# Reviewing a minibinder interface with a Thermus HxlR-type protein

The target is an HTH hxlR-type domain-containing protein from Thermus.

Target sequence: MGLSKGARKVLKVLARRGASEVLWALGKGSARFSDLEAVLRLSPRTLAERLRELHLMGFVDRRAYAEVPPRVEYSLTPRGKRVLEFLMELDRVVETLEEVR

Starting binder sequence: SAEERELIHTVGVHIDILAEALLAGDKKEAEKSRKDLLKVAEYAIGKGLPKYDKDLKELKKILEEAKGKPAKEVAKELGKVRRELMKKMSQ

Structure prediction before any mutation:
Amino acid sequence: MGLSKGARKVLKVLARRGASEVLWALGKGSARFSDLEAVLRLSPRTLAERLRELHLMGFVDRRAYAEVPPRVEYSLTPRGKRVLEFLMELDRVVETLEEVR
Amino acid sequence: SAEERELIHTVGVHIDILAEALLAGDKKEAEKSRKDLLKVAEYAIGKGLPKYDKDLKELKKILEEAKGKPAKEVAKELGKVRRELMKKMSQ
């Protein structure tokens, strides 16, 4: 009687370095790789891996353009937005647990 | 540079799109994706990026020789180049 296998898988993905931060950043709107790199403290390889993983999980859309110059734009899927809402609610719960000053 | 890393990342994404189409057996999407990736690869080669030049030229060769090879073999070759590009992007 615990979390479902799917929920445990999602939690494992969210615990990987940078995963939640990518979702949080994309919550502000679509972004290119360089936009995300500028605001996240991740190596380029780690960022690319997180984006690929989040895409495969169905949380992040990627749109590739073979224009000049070529580019890729990332945004949240509807499912990705729901996962971000979960993270925001978790953050609110933690705020009520802050140490007394 | 950030522009260089974004370009190499973009190449990697186009590789993934093509490999996915090849493994799915979607010949129409695979041909569209191959043409797109060839354009992106030629653009990247034209930038004169010494760090990636050998890998980008190998990618172009894979794309030009893809006809007449099994889709699974082409996808495997693409995966090898993608891994090398991503490795170099972090150096």

All structures and binding outcomes here come from computation, and none has been measured.

## Helix 1 and the edge of helix 4

If the binder undergoes H9Y/T10W, its complex with the target is predicted to form far less readily. On the binder's first helix, H9 rests against target F33, A48 and Y74 and hydrogen-bonds to Y74. Tyrosine keeps all of this and adds V72. Binder T10 lies against target P70, R71 and V72, while tryptophan gives up R71, reaches A66 and bonds to the Y65 backbone. Nearby, binder V40 loses target P70 and binder Y43 loses P69. The larger rings may crowd the target's loop away from helix 2, though neither replacement is tested alone.

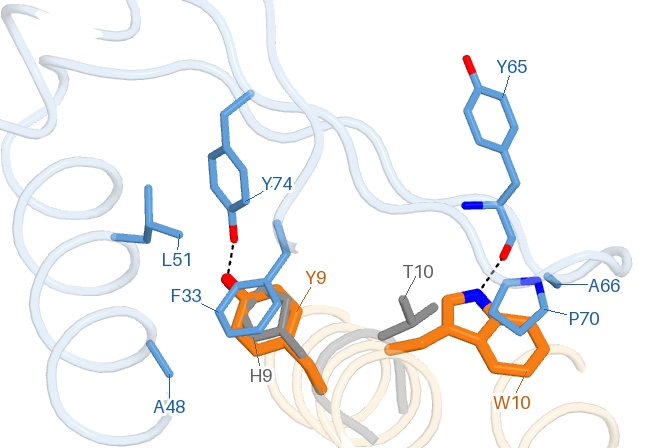
H9Y/T10W near target F33, Y65, P70 and Y74, with old side chains in gray, new ones in orange and target residues in blue. These views use one predicted model apiece and draw its polar contacts as dashes; the discussion ignores those that don't recur across predictions.

Here I17F, also on helix 1, lowers predicted binding. Isoleucine only grazes target R62 and A64, and phenylalanine settles against both. Binder D16 gains a salt bridge to R62, but binder Y43 again loses target P69. The ring may shift how the binder sits, although the contacts do not clearly explain the decline.

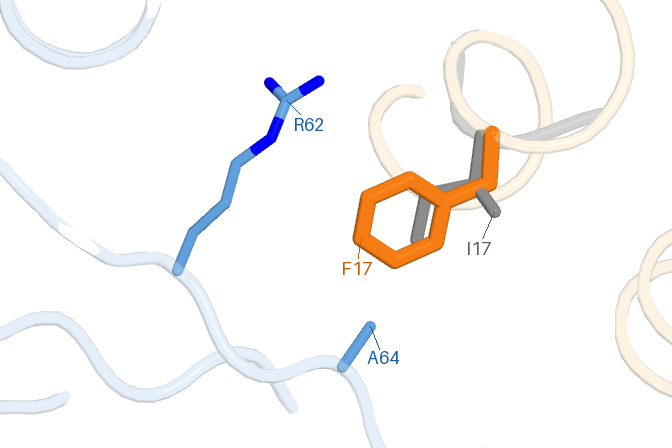
I17F beside target R62 and A64.

The call for E6A/L7I is that modelled binding is essentially flat. Binder E6 forms a salt bridge with target R32 and a hydrogen bond with S34, whereas alanine merely brushes F33. Binder L7 touches target P70, and isoleucine finds no lasting partner. These contacts near the start of helix 1 appear dispensable, perhaps because water competes well for polar groups at an interface's edge.

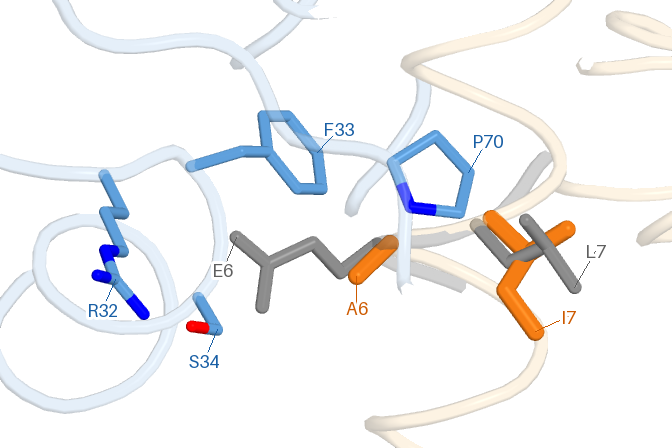
E6A/L7I with target R32, F33, S34 and P70.

When it comes to M89E, predicted binding stays about where it was. Methionine, near the end of the binder's helix 4, leans on target P44, and glutamate hardly reaches it. That nonpolar contact seems to contribute little.

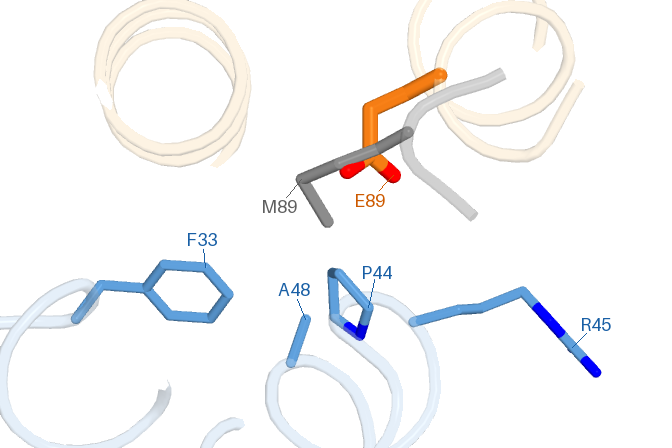
M89E near target F33, P44, R45 and A48.

## The middle of helix 1 and its neighbors

With T10L/R82D, the complex is expected to form less readily. Leucine meets the same target residues as binder T10, namely P70, R71 and V72. On helix 4, binder R82 lies against target R52 despite their shared charge, and aspartate makes no stable contact instead of pairing with it. Binder L7 also loses target P70, V13 loses V72, and the salt bridge to target R62 passes from binder E20 to D16. Leucine's shape could disturb its neighbors, or the long arginine could be useful; the pair cannot separate these explanations.

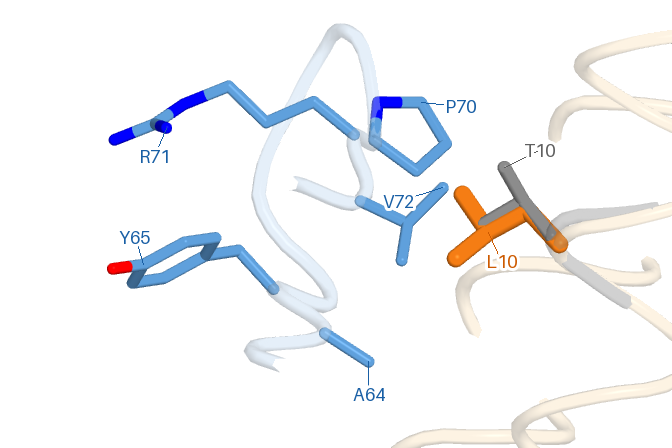
T10L among target A64, Y65, P70, R71 and V72.

H9L/T10I keeps predicted binding roughly steady. Leucine retains the contacts of binder H9 with target F33, A48 and Y74 but cannot form its hydrogen bond, which suggests that bond is optional. Isoleucine preserves the contacts of binder T10. Like threonine, and unlike leucine or tryptophan, it branches right next to the backbone, a shape that may suit the space beside target P70 and V72.

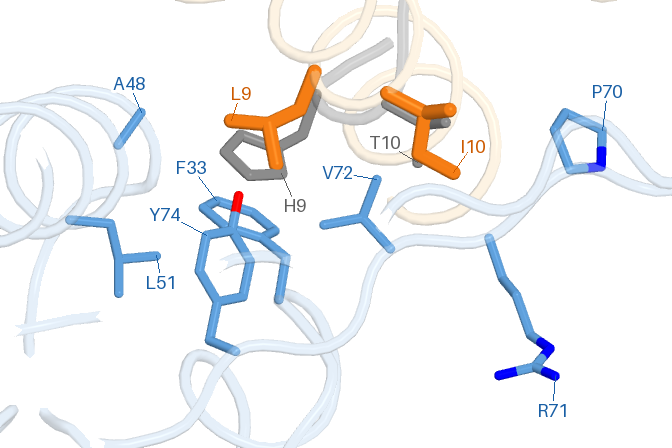
H9L/T10I with target F33, A48, P70, V72 and Y74.

For V13D, the prediction is that binding is sharply down. Binder V13 sits against target V72 and R62. Aspartate keeps both and adds a salt bridge to R62 and a hydrogen bond to target Y74, while binder E20 loses its own bridge to R62. The likely cost is stripping water from a charged group at a site that suits a nonpolar one, a penalty the new bonds apparently fail to repay.

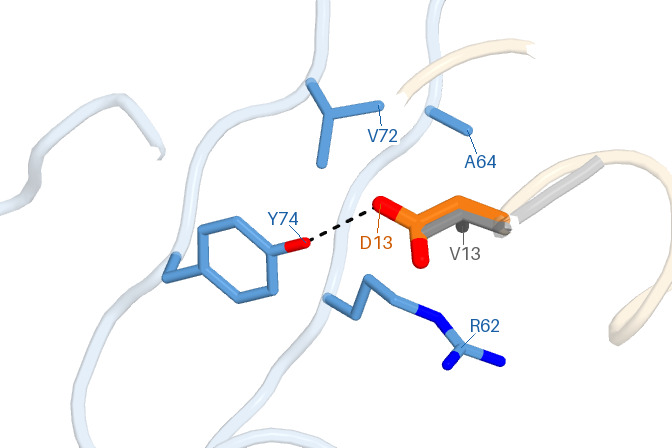
V13D facing target R62, A64, V72 and Y74.

As for V40I, on helix 2, modelled binding remains much the same. Both side chains touch target A66 and P70. Binder K39 picks up target V68 and a bond to the A66 backbone, while binder E6 and S90 loosen against target S34 and R45. The extra carbon fits without a net benefit.

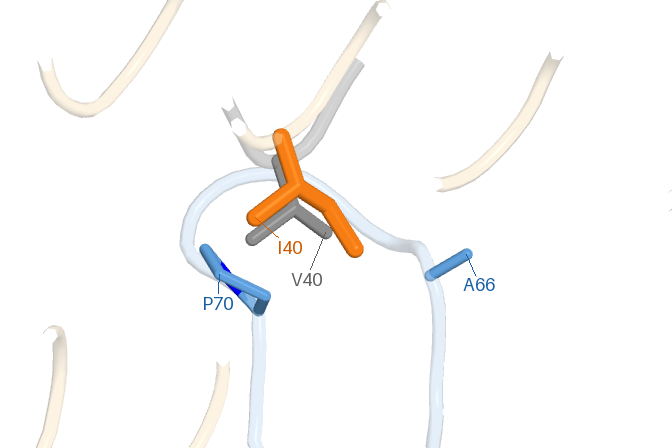
V40I against target A66 and P70.

If the binder takes on H9M/V13T, the complex is predicted to form less readily. Methionine holds target F33 and A48 but loses Y74 altogether, which histidine, tyrosine and leucine all reach. Threonine keeps the contacts of binder V13 and adds a hydrogen bond to Y74. As with aspartate, polarity at position 13 may be unwelcome, but methionine could equally be responsible.

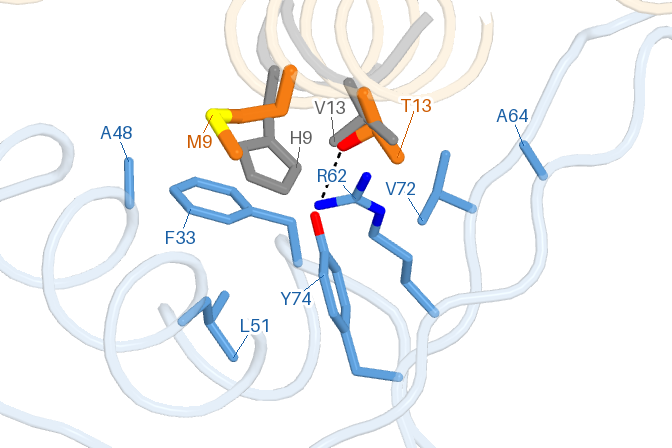
H9M/V13T near target F33, A48, R62, V72 and Y74.

## The rim and the binder's framework

Here M86E leaves predicted binding about level. Binder M86, on helix 4, only skims target R45. Glutamate lands near the like-charged target E49, and binder R82 and S90 ease away from target R52 and R45. The position may be exposed enough for water to soften the repulsion.

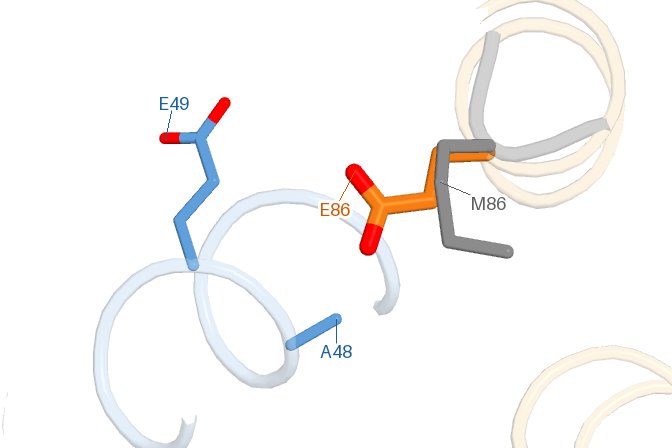
M86E beside target A48 and E49.

The call for E20W/D36G is that computed binding is nearly flat. Tryptophan trades the salt bridge between binder E20 and target R62 for glancing contact with target R52 and L56. Glycine on helix 2 gives up most of the contact binder D36 makes with target A66. Binder D16 now pairs with R62 and binder H14 bonds to the target's Y65 backbone, which may compensate.

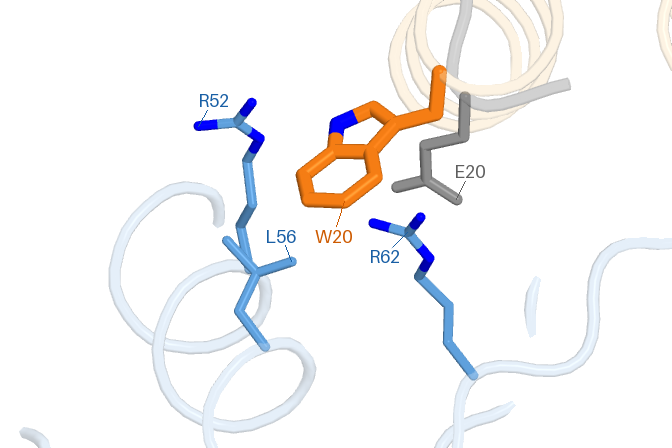
E20W near target R52, L56 and R62.

When it comes to E29K/A71V, predicted binding gets better, and this mutant becomes the baseline. The positions lie on binder helices 2 and 4, and neither has a persistent target contact before or after, so contacts do not explain the gain. An effect on the binder's own fold or charge is possible. Both replacements are carried forward, with their separate shares unknown.

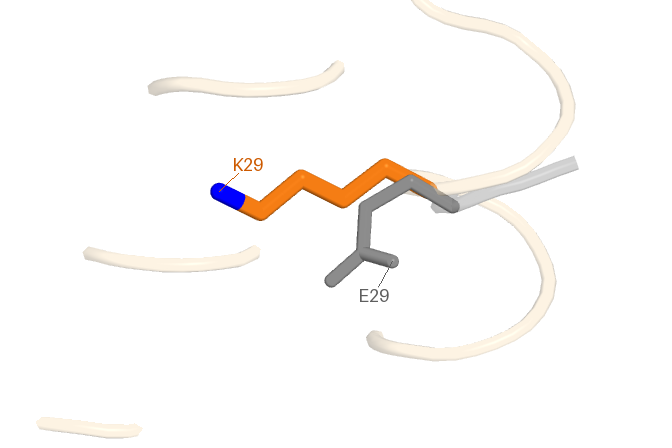
E29K, with no target residue close enough to be drawn.

## Helix 1 at the strands and helix 4 at the target helix

If this baseline undergoes H14F, its complex is expected to form more readily, and the replacement is kept. Binder H14 touches target A64 and A66, and phenylalanine extends that contact to Y65. A nonpolar ring probably suits the small alanine side chains better than polar histidine does. Elsewhere, binder M89 gains target F33, T10 loses R71, and E6 exchanges its R32 salt bridge for a bond to the S34 backbone.

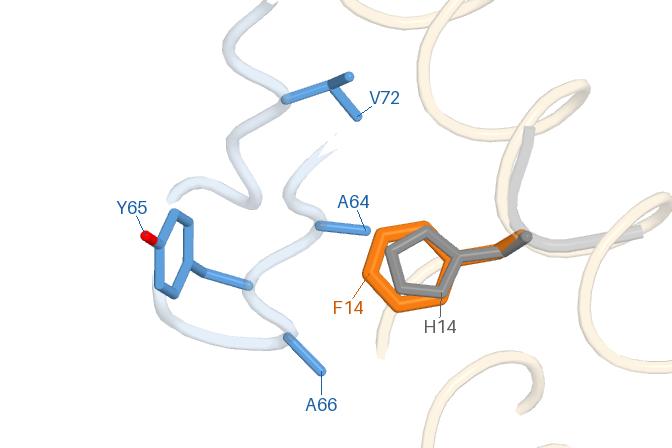
H14F against target A64, Y65, A66 and V72.

Against the new baseline, R5V/S90F lowers predicted binding. Binder R5, early in helix 1, forms a salt bridge with target E37 and touches P44; valine keeps only P44. At the end of helix 4, phenylalanine replaces the hydrogen bond from binder S90 to the target's R45 backbone with contacts to P44, R45 and A48. Binder M89 loses target F33 and P44, so the ring may be displacing its neighbor, though the lost polar bonds could also matter.

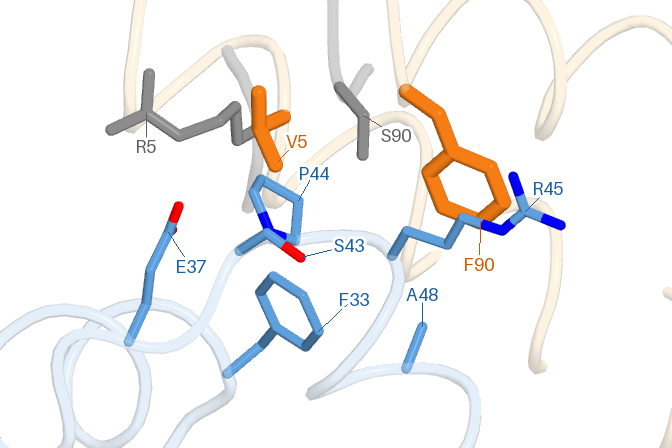
R5V/S90F near target F33, E37, P44, R45 and A48.

For R5L/M86D, modelled binding is about flat. Leucine, like valine, keeps target P44 and loses E37. Aspartate turns the faint contact of binder M86 with target R45 and A48 into a salt bridge with R52. Either the E37 bridge is expendable, which would implicate S90F in the previous mutant, or the new bridge offsets its loss.

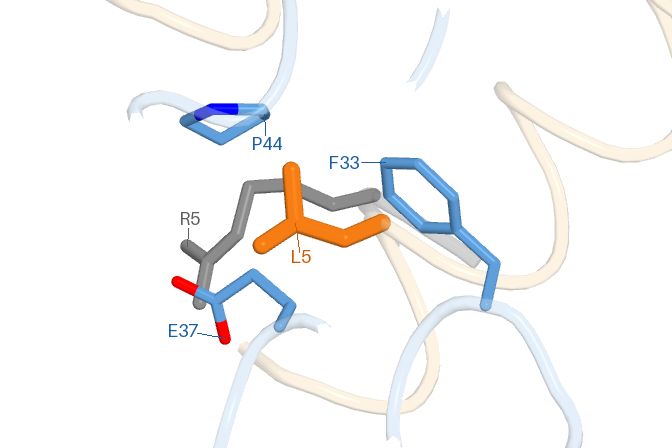
R5L beside target F33, E37 and P44.

Now, with V13Y/R82Q, predicted binding gets much worse. Tyrosine retains the contacts of binder V13 with target R62 and V72 and adds A64, while glutamine largely withdraws from target R52. The contact changes look too modest to explain such a drop. The ring may be too large for a site that suits valine, but both mutants that remove binder R82 also fare worse, so the cause remains open.

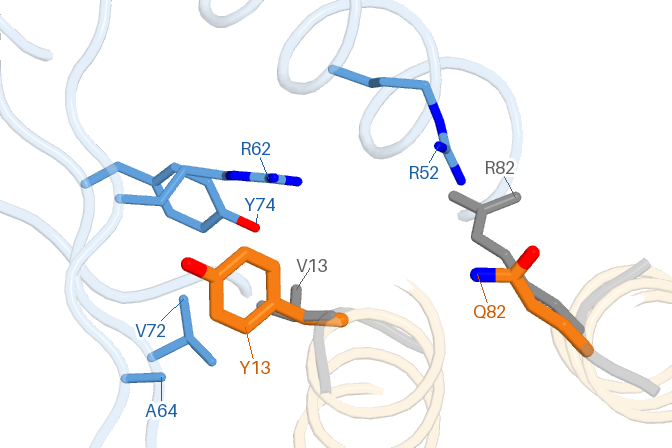
V13Y/R82Q with target R52, R62, A64, V72 and Y74.

## The resulting design

The best design combines H14F/E29K/A71V. It is predicted to bind far better than the starting binder, and its interface is modelled with confidence.

Final binder sequence: SAEERELIHTVGVFIDILAEALLAGDKKKAEKSRKDLLKVAEYAIGKGLPKYDKDLKELKKILEEAKGKPVKEVAKELGKVRRELMKKMSQ

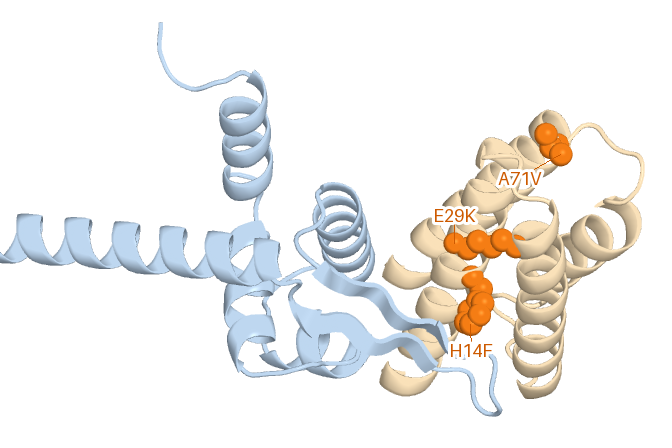
The final complex, with the target in pale blue, the binder in pale orange and the side chains that differ from the start as orange spheres.

## What the target wants

The predictions favor an interface centered on binder positions 9, 10, 13 and 14. Position 14 offers the clearest gain, with phenylalanine over target A64, Y65 and A66. Position 13 does best as compact, nonpolar valine against target R62 and V72. Aspartate there is strongly disfavored, and threonine and tyrosine appear only in losing pairs. Threonine or isoleucine suits position 10, and histidine or leucine suits position 9, where it spans target F33, A48 and Y74.

Around that center, the predictions support valine or isoleucine at 40 and, more tentatively, keeping Y43 on the target's P69 loop, R82 beside target R52, and serine at 90. Binder positions 6, 7, 20, 36, 86 and 89 tolerate the changes tried, and K29 with V71 is worth retaining despite lying away from the target. Avoid phenylalanine at 17, and be wary of large rings at 9, 10, 13 and 90. Added contacts or salt bridges alone are a poor guide to better predicted binding on this surface.